The target was a GTP-binding protein from an archaeon, possibly only one domain of it; proteins of this family commonly act as molecular switches. The chain as modeled was: MKMKVCLVGEAAVGKTSLIRRFVLDDFDDKYIQTLGTKVSKKEILTQATDGTGELRIDMTIWDIMGQKGFRELLKEAYFYGAKGILAVCDVTRKRTLDDLDDWIEGVYSVTGRIPIEFLANKVDLEKPELGEEELIQAARAYDSSFHFTSAKSGVNVELAFQSLGERIVKERYARKVVPEE

The site combined a greasy surface with charged edges. Its helices supplied Tyr31, Leu35, Phe70, Leu73, Leu74, Glu76, Ala77 and Tyr78. Its strands supplied Lys2, Met3, Lys4, Thr37, Val39, Lys41, Thr60 and Trp62, and its loops Asp26, Phe27, Tyr80 and Gly81.

The binder was a 73-residue helical minibinder. The starting sequence was: SALYERAARLGFSPELVDRLTQQLFEAIKNGNPRRIRQVVREIEQEPNWFDLMEIVLLLAIQKVAEWMKRKAQ

Predicted complex (target, then binder):
């Protein structure tokens, strides 16, 4: 099963490092990079929704890095066909959580409503401005969940990507291919 | 480029890729969502369309980005 996901958030929240940590030894020297966009690929194994065994997900991860004006012109191309959003903020900078609303609305304007996982990144750093209460409130506003992550230590990185992949699969089966029961 | 080499490995002609890329680039540049949707639907008629879509979208983004960079200078 192939799926496109968008990794969104302000510059310097650690999006690129999260992708590198998730893809591990599959460095970006082989991936396609254009101005303001990097695309990486990772295979994920999950459980089939009918309980029959493993489902193989080929996840294409679009890292959107461009300026706001540039992003607005290109939003159709950036977000077309996305099935999920990884919305990344920096726990040491509260504004980066507030900024995610514009990113998410931009994706929704192209795709309609799709699953979101919030990644509250940089939990390895001191003096956080964001805690559970802020993330619970933000995730609830989008009927979504969140993970506290560190690209440096690896805390919850695989779990966050896995969780999004599983939610996308679950939504897809509920919509198209749910067997009669 | 690496994108054209990938398209060739998947069996897509450079002429097809160039045409779809140019059409998508013009549609994005002109802010025309209807034309963007038309090009996307044409891509969806191809075998291996998921990979072709990725290639064409990235090439079009590159063209738009370079066009905007030149206008800003």
């Amino acid at each position: 099963m192939k799926m496109k996901v968008c990794l969104v958030g302000e510059a310097a929240v650690g999006k690129t490092s999260l992708i590198r940590r998730f893809v591990l030894d599959d460095f970006d020297d082989k991936y396609i990079q254009t101005l303001g966009t990097k695309v990486s690929k990772k295979e994920i194994l999950t459980q089939a929704t009918d309980g029959t065994g493993e489902l193989r997900i080929d996840m294409t991860i679009w890292d959107i890095m461009g300026q706001k004006g540039f992003r607005e012109l290109l939003k159709e191309a950036y977000f077309y066909g996305a099935k999920g959003i990884l919305a990344v903020c920096d726990v040491t900078r509260k504004r980066t959580l507030d900024d995610l609303d514009d990113w998410i609305e931009g994706v929704y304007s192209v795709t309609g409503r799709i699953p979101i996982e919030f990644l509250a990144n940089k939990v390895d750093l001191e003096k956080p401005e964001l805690g559970e209460e802020e993330l619970i409130q933000a995730a609830r506003a989008y009927d979504s969940s969140f993970h506290f992550t560190s690209a440096k230590s690896g805390v919850n990185v695989e779990l966050a990507f896995q969780s999004l992949g599983e939610r996308i699969v679950k939504e897809r089966y509920a919509r198209k291919v749910v067997p009669e029961e | 480029s690496a994108l054209y080499e990938r398209a060739a490995r998947l069996g897509f002609s450079p002429e097809l890729v160039d045409r779809l890329t140019q059409q998508l680039f013009e549609a994005i540049k002109n802010g025309n969502p209807r034309r963007i949707r038309q090009v996307v639907r044409e891509i969806e008629q191809e075998p291996n369309w998921f990979d072709l879509m990725e290639i064409v979208l990235l090439l079009a983004i590159q063209k738009v980005a370079e066009w905007m960079k030149r206008k800003a200078q």

Helix 4 of the binder carried most of the modeled interface. Its Leu57, Leu58, Ile61, Val64, Ala65 and Met68 lay against the target's hydrophobic residues, while Asp51 and Glu54 formed salt bridges with target Lys2 and Lys41. Helix 3 added Ile36, Val40 and Glu44 near target Glu76 and Tyr80, and helices 1 and 2 added a few outer contacts.

Structures and verdicts on binding alike came from computational prediction; nothing here was measured at the bench. Each trial below was compared with the incumbent, the best design up to that point.

## Trial 1: D51Y

The first mutation replaced Asp51, on binder helix 4, with tyrosine. The aspartate had formed a salt bridge with target Lys2. When D51Y was modeled, the complex with the target was predicted to be destabilized, so the starting design remained the incumbent. Tyr51 still lay against Lys2, but the salt bridge was gone. Losing a negative charge beside a lysine was the likely reason.

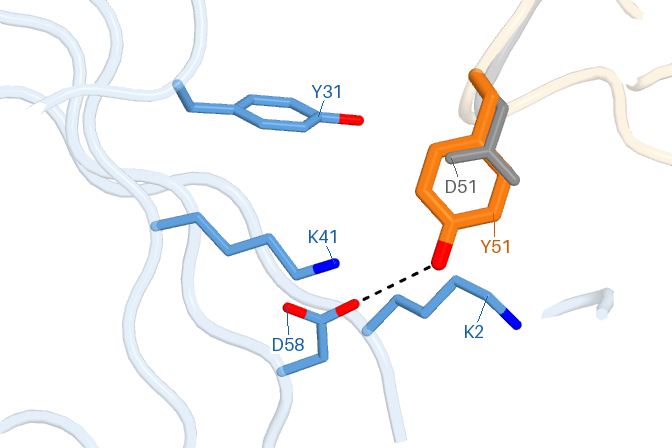
Close-up of D51Y, with the old side chain in gray, the new one in orange and target residues, including Lys2 and Lys41, in blue. In every panel, a dashed line is a polar contact in that particular model; only those that persist from model to model count as bonds in the text.

## Trial 2: E54L

Glu54, also on helix 4, had formed a salt bridge with target Lys41. The mutation put leucine there. Think of E54L as a downgrade to binding, and by prediction a large one; the incumbent stayed. The model offered no binding arrangement it could trust, so there were no new contacts to read. Leucine carries no charge to pair with the lysine, which probably mattered.

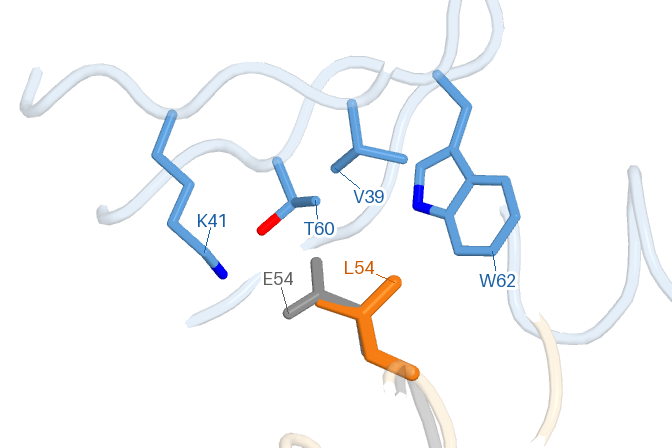
Close-up of E54L, laid onto the earlier design's pose, with target Val39, Lys41, Thr60 and Trp62.

## Trial 3: I28N

Ile28 sat on binder helix 2 and rested against target Leu73. The mutation exchanged it for asparagine. Grafting I28N onto the incumbent was predicted to loosen its grip on the target severely, and the change was dropped. No dependable pose emerged. The likely reason was polarity: asparagine is a poor partner for a leucine surface.

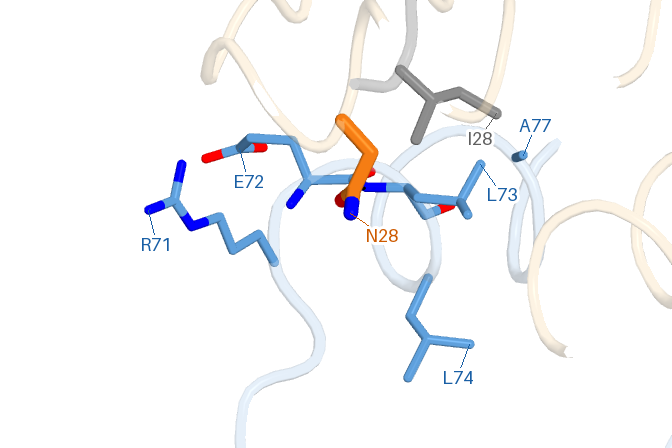
Close-up of I28N, with target residues including Leu73, Leu74 and Ala77.

## Trial 4: E44L

Glu44, on helix 3, had made a hydrogen bond to target Tyr80. Leucine took its place. When E44L was modeled, the complex with the target was predicted to be strongly destabilized, and the incumbent held. The prediction gave no pose worth interpreting. A leucine side chain cannot hydrogen-bond to the tyrosine, which may have contributed.

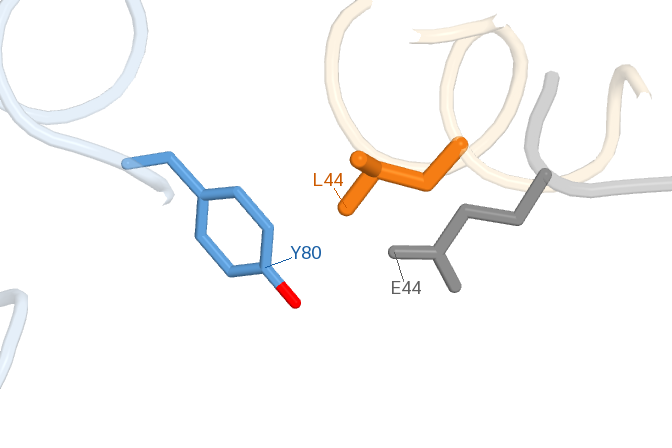
Close-up of E44L beside target Tyr80.

## Trial 5: I36V

Ile36, on helix 3, had packed against target Glu76. The mutation trimmed it to valine. Think of I36V as a neutral edit for binding, as far as the prediction could tell; with no clear gain, it was not carried forward. Val36 kept only a marginal contact with Glu76. Valine is slightly smaller than isoleucine, and the modeled interface apparently tolerated that small loss.

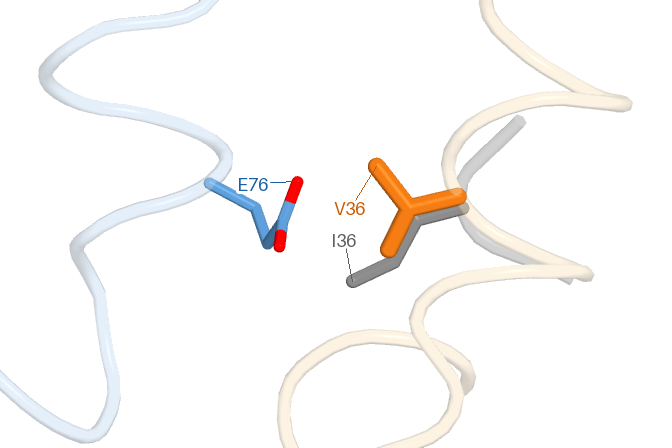
Close-up of I36V beside target Glu76.

## Trial 6: L58F

Leu58, near the middle of helix 4, had touched target Ile32, Thr37, Val39 and Trp62. Phenylalanine replaced it. Grafting L58F onto the incumbent was predicted to loosen its grip on the target by a wide margin, so leucine stayed. The model could not place the variant with confidence. Both side chains are hydrophobic, so the larger size of phenylalanine was the more likely problem.

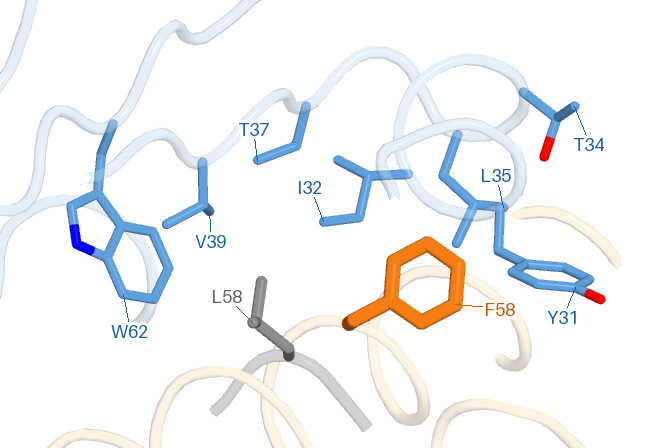
Close-up of L58F, with target residues including Ile32, Thr37, Val39 and Trp62.

## Trial 7: E54V

This trial returned to Glu54 and its salt bridge with target Lys41, now substituting valine. When E54V was modeled, the complex with the target was predicted to be strongly destabilized; the incumbent was unchanged. Here the contacts could be read. Val54 packed on Trp62, and binder Ile28, Pro33 and Arg37 gained contacts with Ala77, Glu76 and Tyr80. In exchange, Glu44 lost its hydrogen bond to Tyr80 and Met53 lost its packing there. The extra hydrophobic contacts evidently did not make up for the missing negative charge.

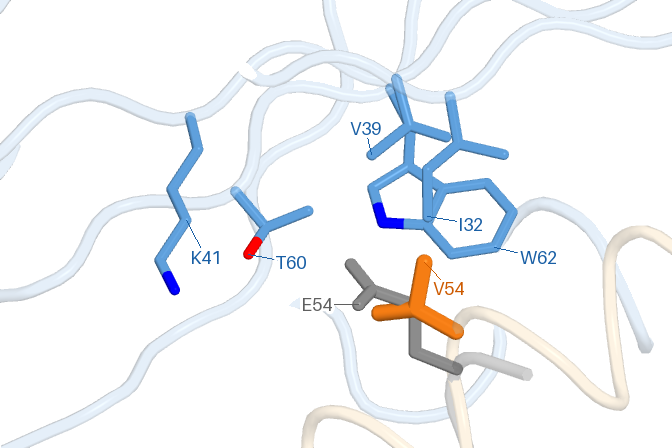
Close-up of E54V, with target residues including Lys41 and Trp62.

## Trial 8: P33E

Pro33, on helix 3, had only grazed target Glu76. The mutation installed glutamate. Think of P33E as a downgrade to binding, predicted to be a large one, and it was set aside. No reliable pose came back. Placing a second negative charge near Glu76 would be expected to cause repulsion, the simplest explanation.

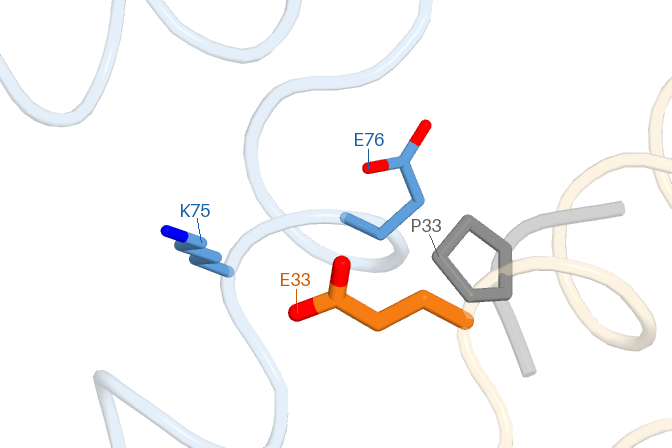
Close-up of P33E, with target Lys75 and Glu76.

## Trial 9: E54Y

Glu54 was tested again, this time as tyrosine, a large aromatic residue with a polar hydroxyl. The salt bridge with target Lys41 was again what stood to be lost. Grafting E54Y onto the incumbent was predicted to loosen its grip on the target greatly, and glutamate was retained. The modeled pose was too uncertain to interpret. Tyrosine, like leucine and valine, lacks the carboxylate's negative charge.

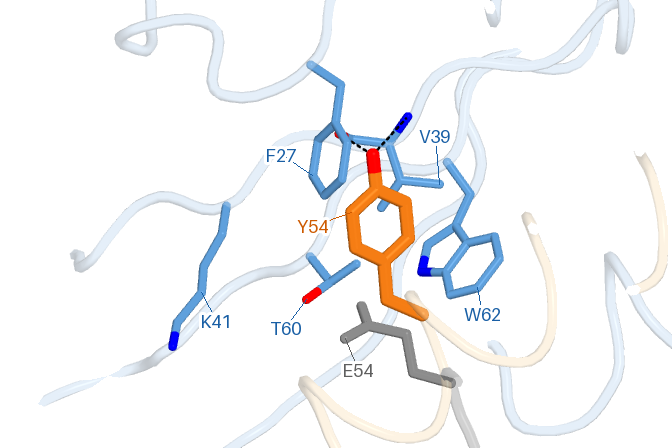
Close-up of E54Y, with target residues including Phe27, Lys41 and Trp62.

## Trial 10: R41E

Arg41 sat on helix 3 and had no steady contact with the target. The mutation reversed its charge to glutamate. When R41E was modeled, the complex with the target was predicted to be stabilized, and R41E became part of the new incumbent. Glu41 made no steady target contact either, so the contacts did not explain the gain.

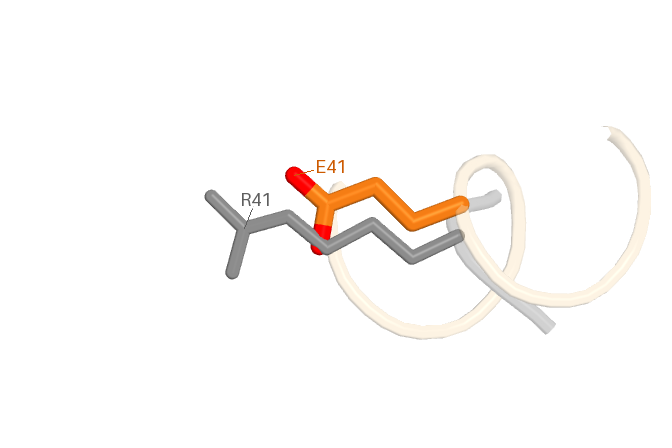
Close-up of R41E, where no target residue lies close enough to be drawn.

## Trial 11: E54K

On the new incumbent, Glu54 still paired with target Lys41. The mutation reversed its charge by substituting lysine. Think of E54K as a downgrade to binding, again a large one by prediction; the incumbent kept its glutamate. The model reached no confident placement. A lysine facing a lysine should repel, which fits the result.

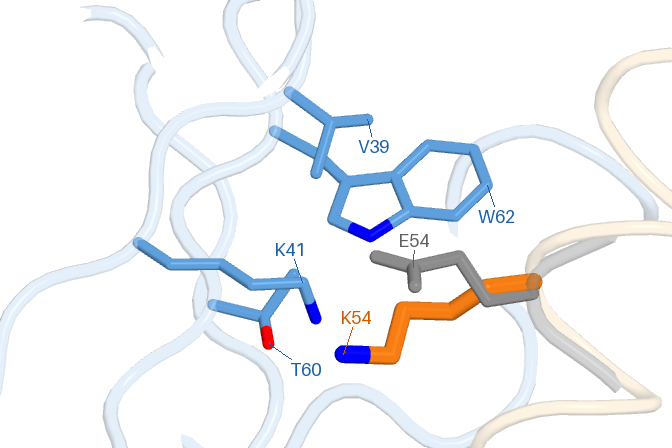
Close-up of E54K, laid onto the earlier design's pose, with target Val39, Lys41, Thr60 and Trp62.

## Trial 12: M53R

Met53, on helix 4, had packed on target Tyr80. Arginine replaced it. Grafting M53R onto the incumbent was predicted to improve its grip on the target, and the mutation was carried forward alongside R41E. Arg53 still packed on Tyr80. Around it, Asp51 now paired with Lys41, Glu54 shifted its salt bridge from Lys41 to Lys4, and Pro33 packed on Glu76. Glu44 lost its hydrogen bond to Tyr80, and Val64 its contact with Leu73. The rearranged salt bridges may have helped, though the model could not separate them from the other shifts.

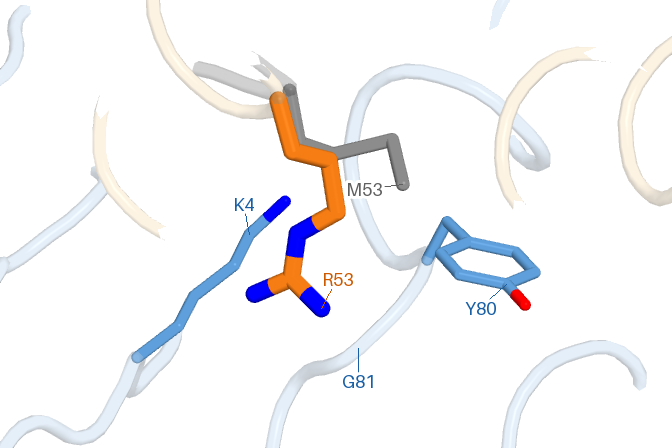
Close-up of M53R, with target Lys4, Tyr80 and Gly81.

## Trial 13: A65F

Ala65, on helix 4, had touched target Leu35. The mutation enlarged it to phenylalanine. When A65F was modeled, the complex with the target was predicted to be essentially unaffected, and alanine stayed. Phe65 reached Leu35, Phe70 and Leu74. Elsewhere, Glu54 lost its salt bridge with Lys4, Leu57 its contact with Trp62, and Ile61 its contact with Thr34. The larger side chain's added contacts were probably offset by these losses.

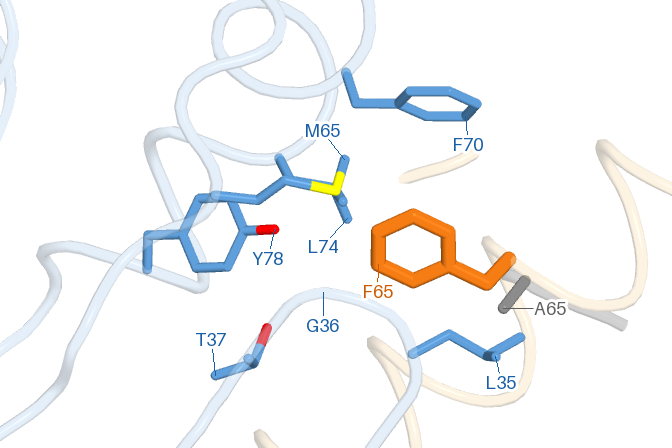
Close-up of A65F, with target residues including Leu35, Phe70 and Leu74.

## Trial 14: I61Y

Ile61, on helix 4, had packed on target Thr34, Trp62, Leu74, Ala77 and Tyr78. Tyrosine took its place. Think of I61Y as a downgrade to binding, predicted to be severe, so isoleucine remained. Tyr61 gained hydrogen bonds to Thr37 and to the backbone of Leu35, and it packed on Leu35, Thr37, Leu74 and Tyr78. Yet Pro33, Phe50 and Glu54 lost contacts with Glu76, Thr60 and Trp62. The bulkier, more polar side chain probably suited this greasy position poorly, despite its hydrogen bonds.

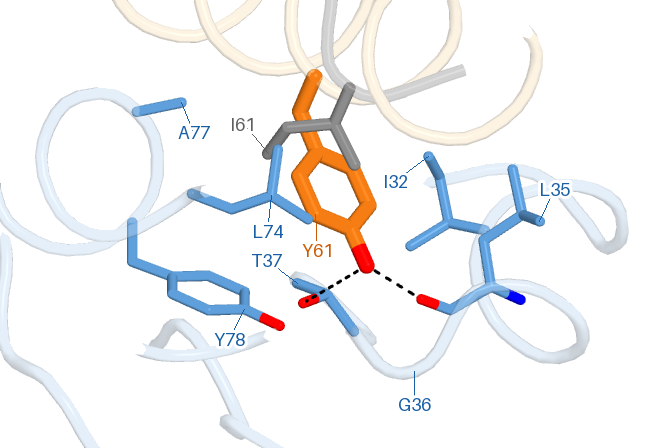
Close-up of I61Y, with target residues including Leu35, Thr37, Leu74 and Tyr78.

## Trial 15: R53K

The incumbent's Arg53 packed on target Tyr80. The mutation changed it to lysine, keeping the positive charge. Grafting R53K onto the incumbent was predicted to loosen its grip on the target substantially, and arginine was kept. Lys53 made only a fleeting contact with Gly81, while Asp51 and Glu54 lost their salt bridges with Lys41 and Lys4. Charge alone was apparently not enough here; arginine's larger, flatter end group may have suited Tyr80 better.

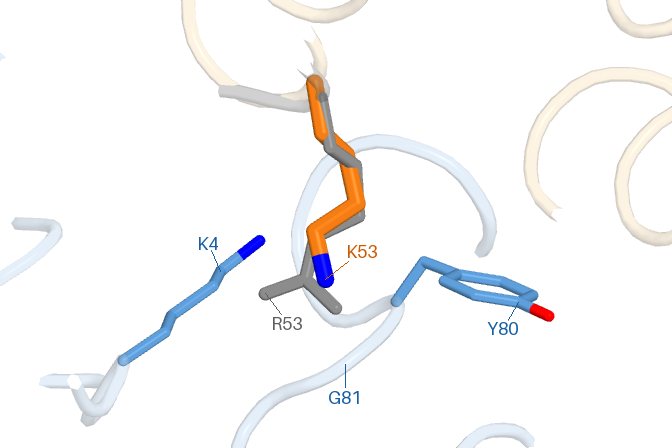
Close-up of R53K, with target Lys4, Tyr80 and Gly81.

## Trial 16: R6E

Arg6, on helix 1, sat near target Lys41, a pairing of like charges. The mutation made it glutamate. When R6E was modeled, the complex with the target was predicted to be about as stable as before, and arginine stayed. Glu6 formed a salt bridge with Lys30, but Glu54 lost its own with Lys4. One salt bridge gained and another lost could account for the even result.

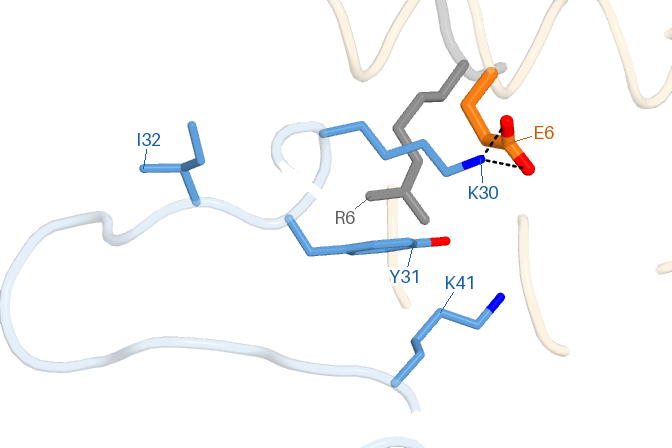
Close-up of R6E, with target Lys30, Tyr31, Ile32 and Lys41.

## Trial 17: E54R

In the incumbent, Glu54 held a salt bridge with target Lys4 and both packed on and hydrogen-bonded to Trp62. Arginine replaced it. Think of E54R as a downgrade to binding, once more a large one by prediction, and the incumbent stood. No pose could be relied on. As with lysine, a positive charge near the target's lysines was the probable fault.

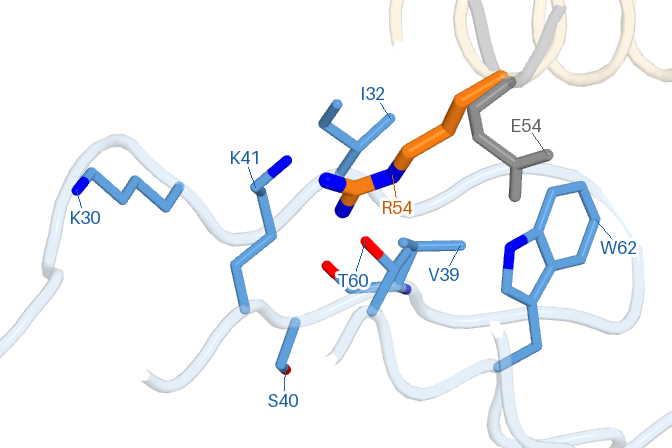
Close-up of E54R, laid onto the earlier design's pose, with target residues including Lys30, Lys41 and Trp62.

## Trial 18: V40Y

Val40, on helix 3, had packed on target Tyr80. The mutation substituted tyrosine. Grafting V40Y onto the incumbent was predicted to improve its grip on the target, and it joined R41E and M53R. Tyr40 packed on Ala77 and Tyr80 and hydrogen-bonded to the backbone of Ala77. Arg6 gained a salt bridge with Asp26, and Ile28 and Ile36 reached Ala77. Leu3 lost Ile32, and Asp51 and Glu54 lost their salt bridges with Lys41 and Lys4. The larger aromatic side chain, able to pack and hydrogen-bond, probably accounted for some of the gain.

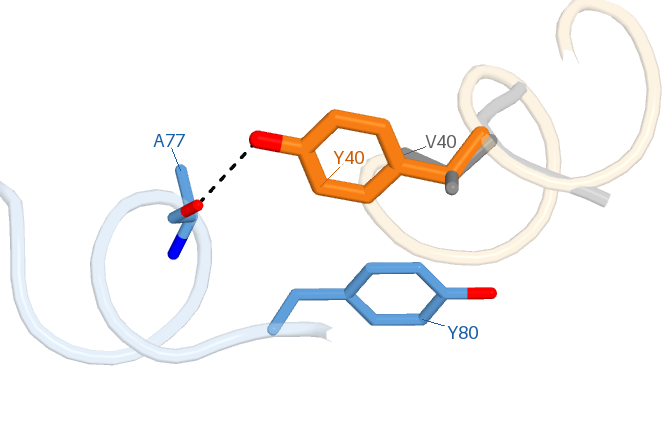
Close-up of V40Y, with target Ala77 and Tyr80.

## The best design

The overall best design was therefore the start plus R41E/M53R/V40Y, predicted to bind far better than the starting design. Its sequence was: SALYERAARLGFSPELVDRLTQQLFEAIKNGNPRRIRQVYEEIEQEPNWFDLREIVLLLAIQKVAEWMKRKAQ

In its confidently modeled interface, Asp51 paired with Lys2 and Glu54 with Lys41, while Tyr40, Glu44 and Arg53 gathered around Tyr80.

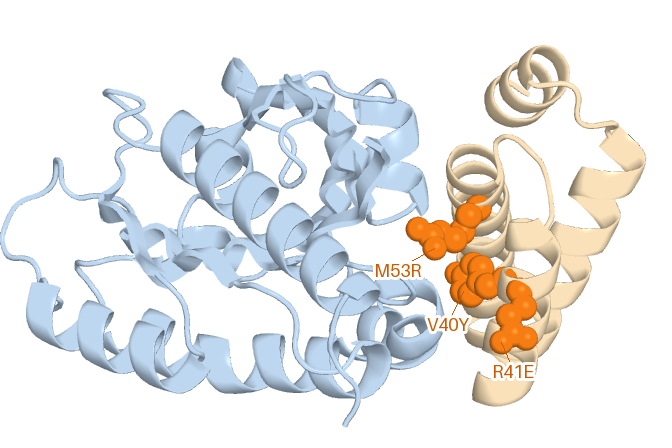
The whole final complex, with the target in pale blue, the binder in pale orange and the side chains that differ from the start as orange spheres.

## What this target wants from a binder

The predictions favored a hydrophobic helix 4 with acidic residues near the target's lysines. Position 54 gave the clearest lesson: leucine, valine, tyrosine, lysine and arginine all fared far worse than glutamate, so a negative charge was strongly favored there. Aspartate was likewise favored at 51, on the evidence of a single substitution.

The greasy contacts favored fit over bulk. Leucine at 58 and isoleucine at 61 outperformed larger aromatics, and isoleucine at 28 outperformed a polar residue. Positions 36 and 65 were more forgiving, each accepting one change of size with little predicted effect.

Around target Tyr80 and Ala77, the predictions favored tyrosine at 40 and arginine at 53, with lysine a poor stand-in for that arginine. Glutamate at 44 was far better than leucine, though its hydrogen bond to Tyr80 was not always present in improved designs, so its role remained partly unclear. Glutamate at 41 was favored for reasons the contacts did not show.

The main things to avoid were positive or uncharged residues at 54, an added negative charge at 33 near target Glu76, and oversized side chains at 58 and 61. At position 6, either charge was predicted to serve about equally well in the one background tested.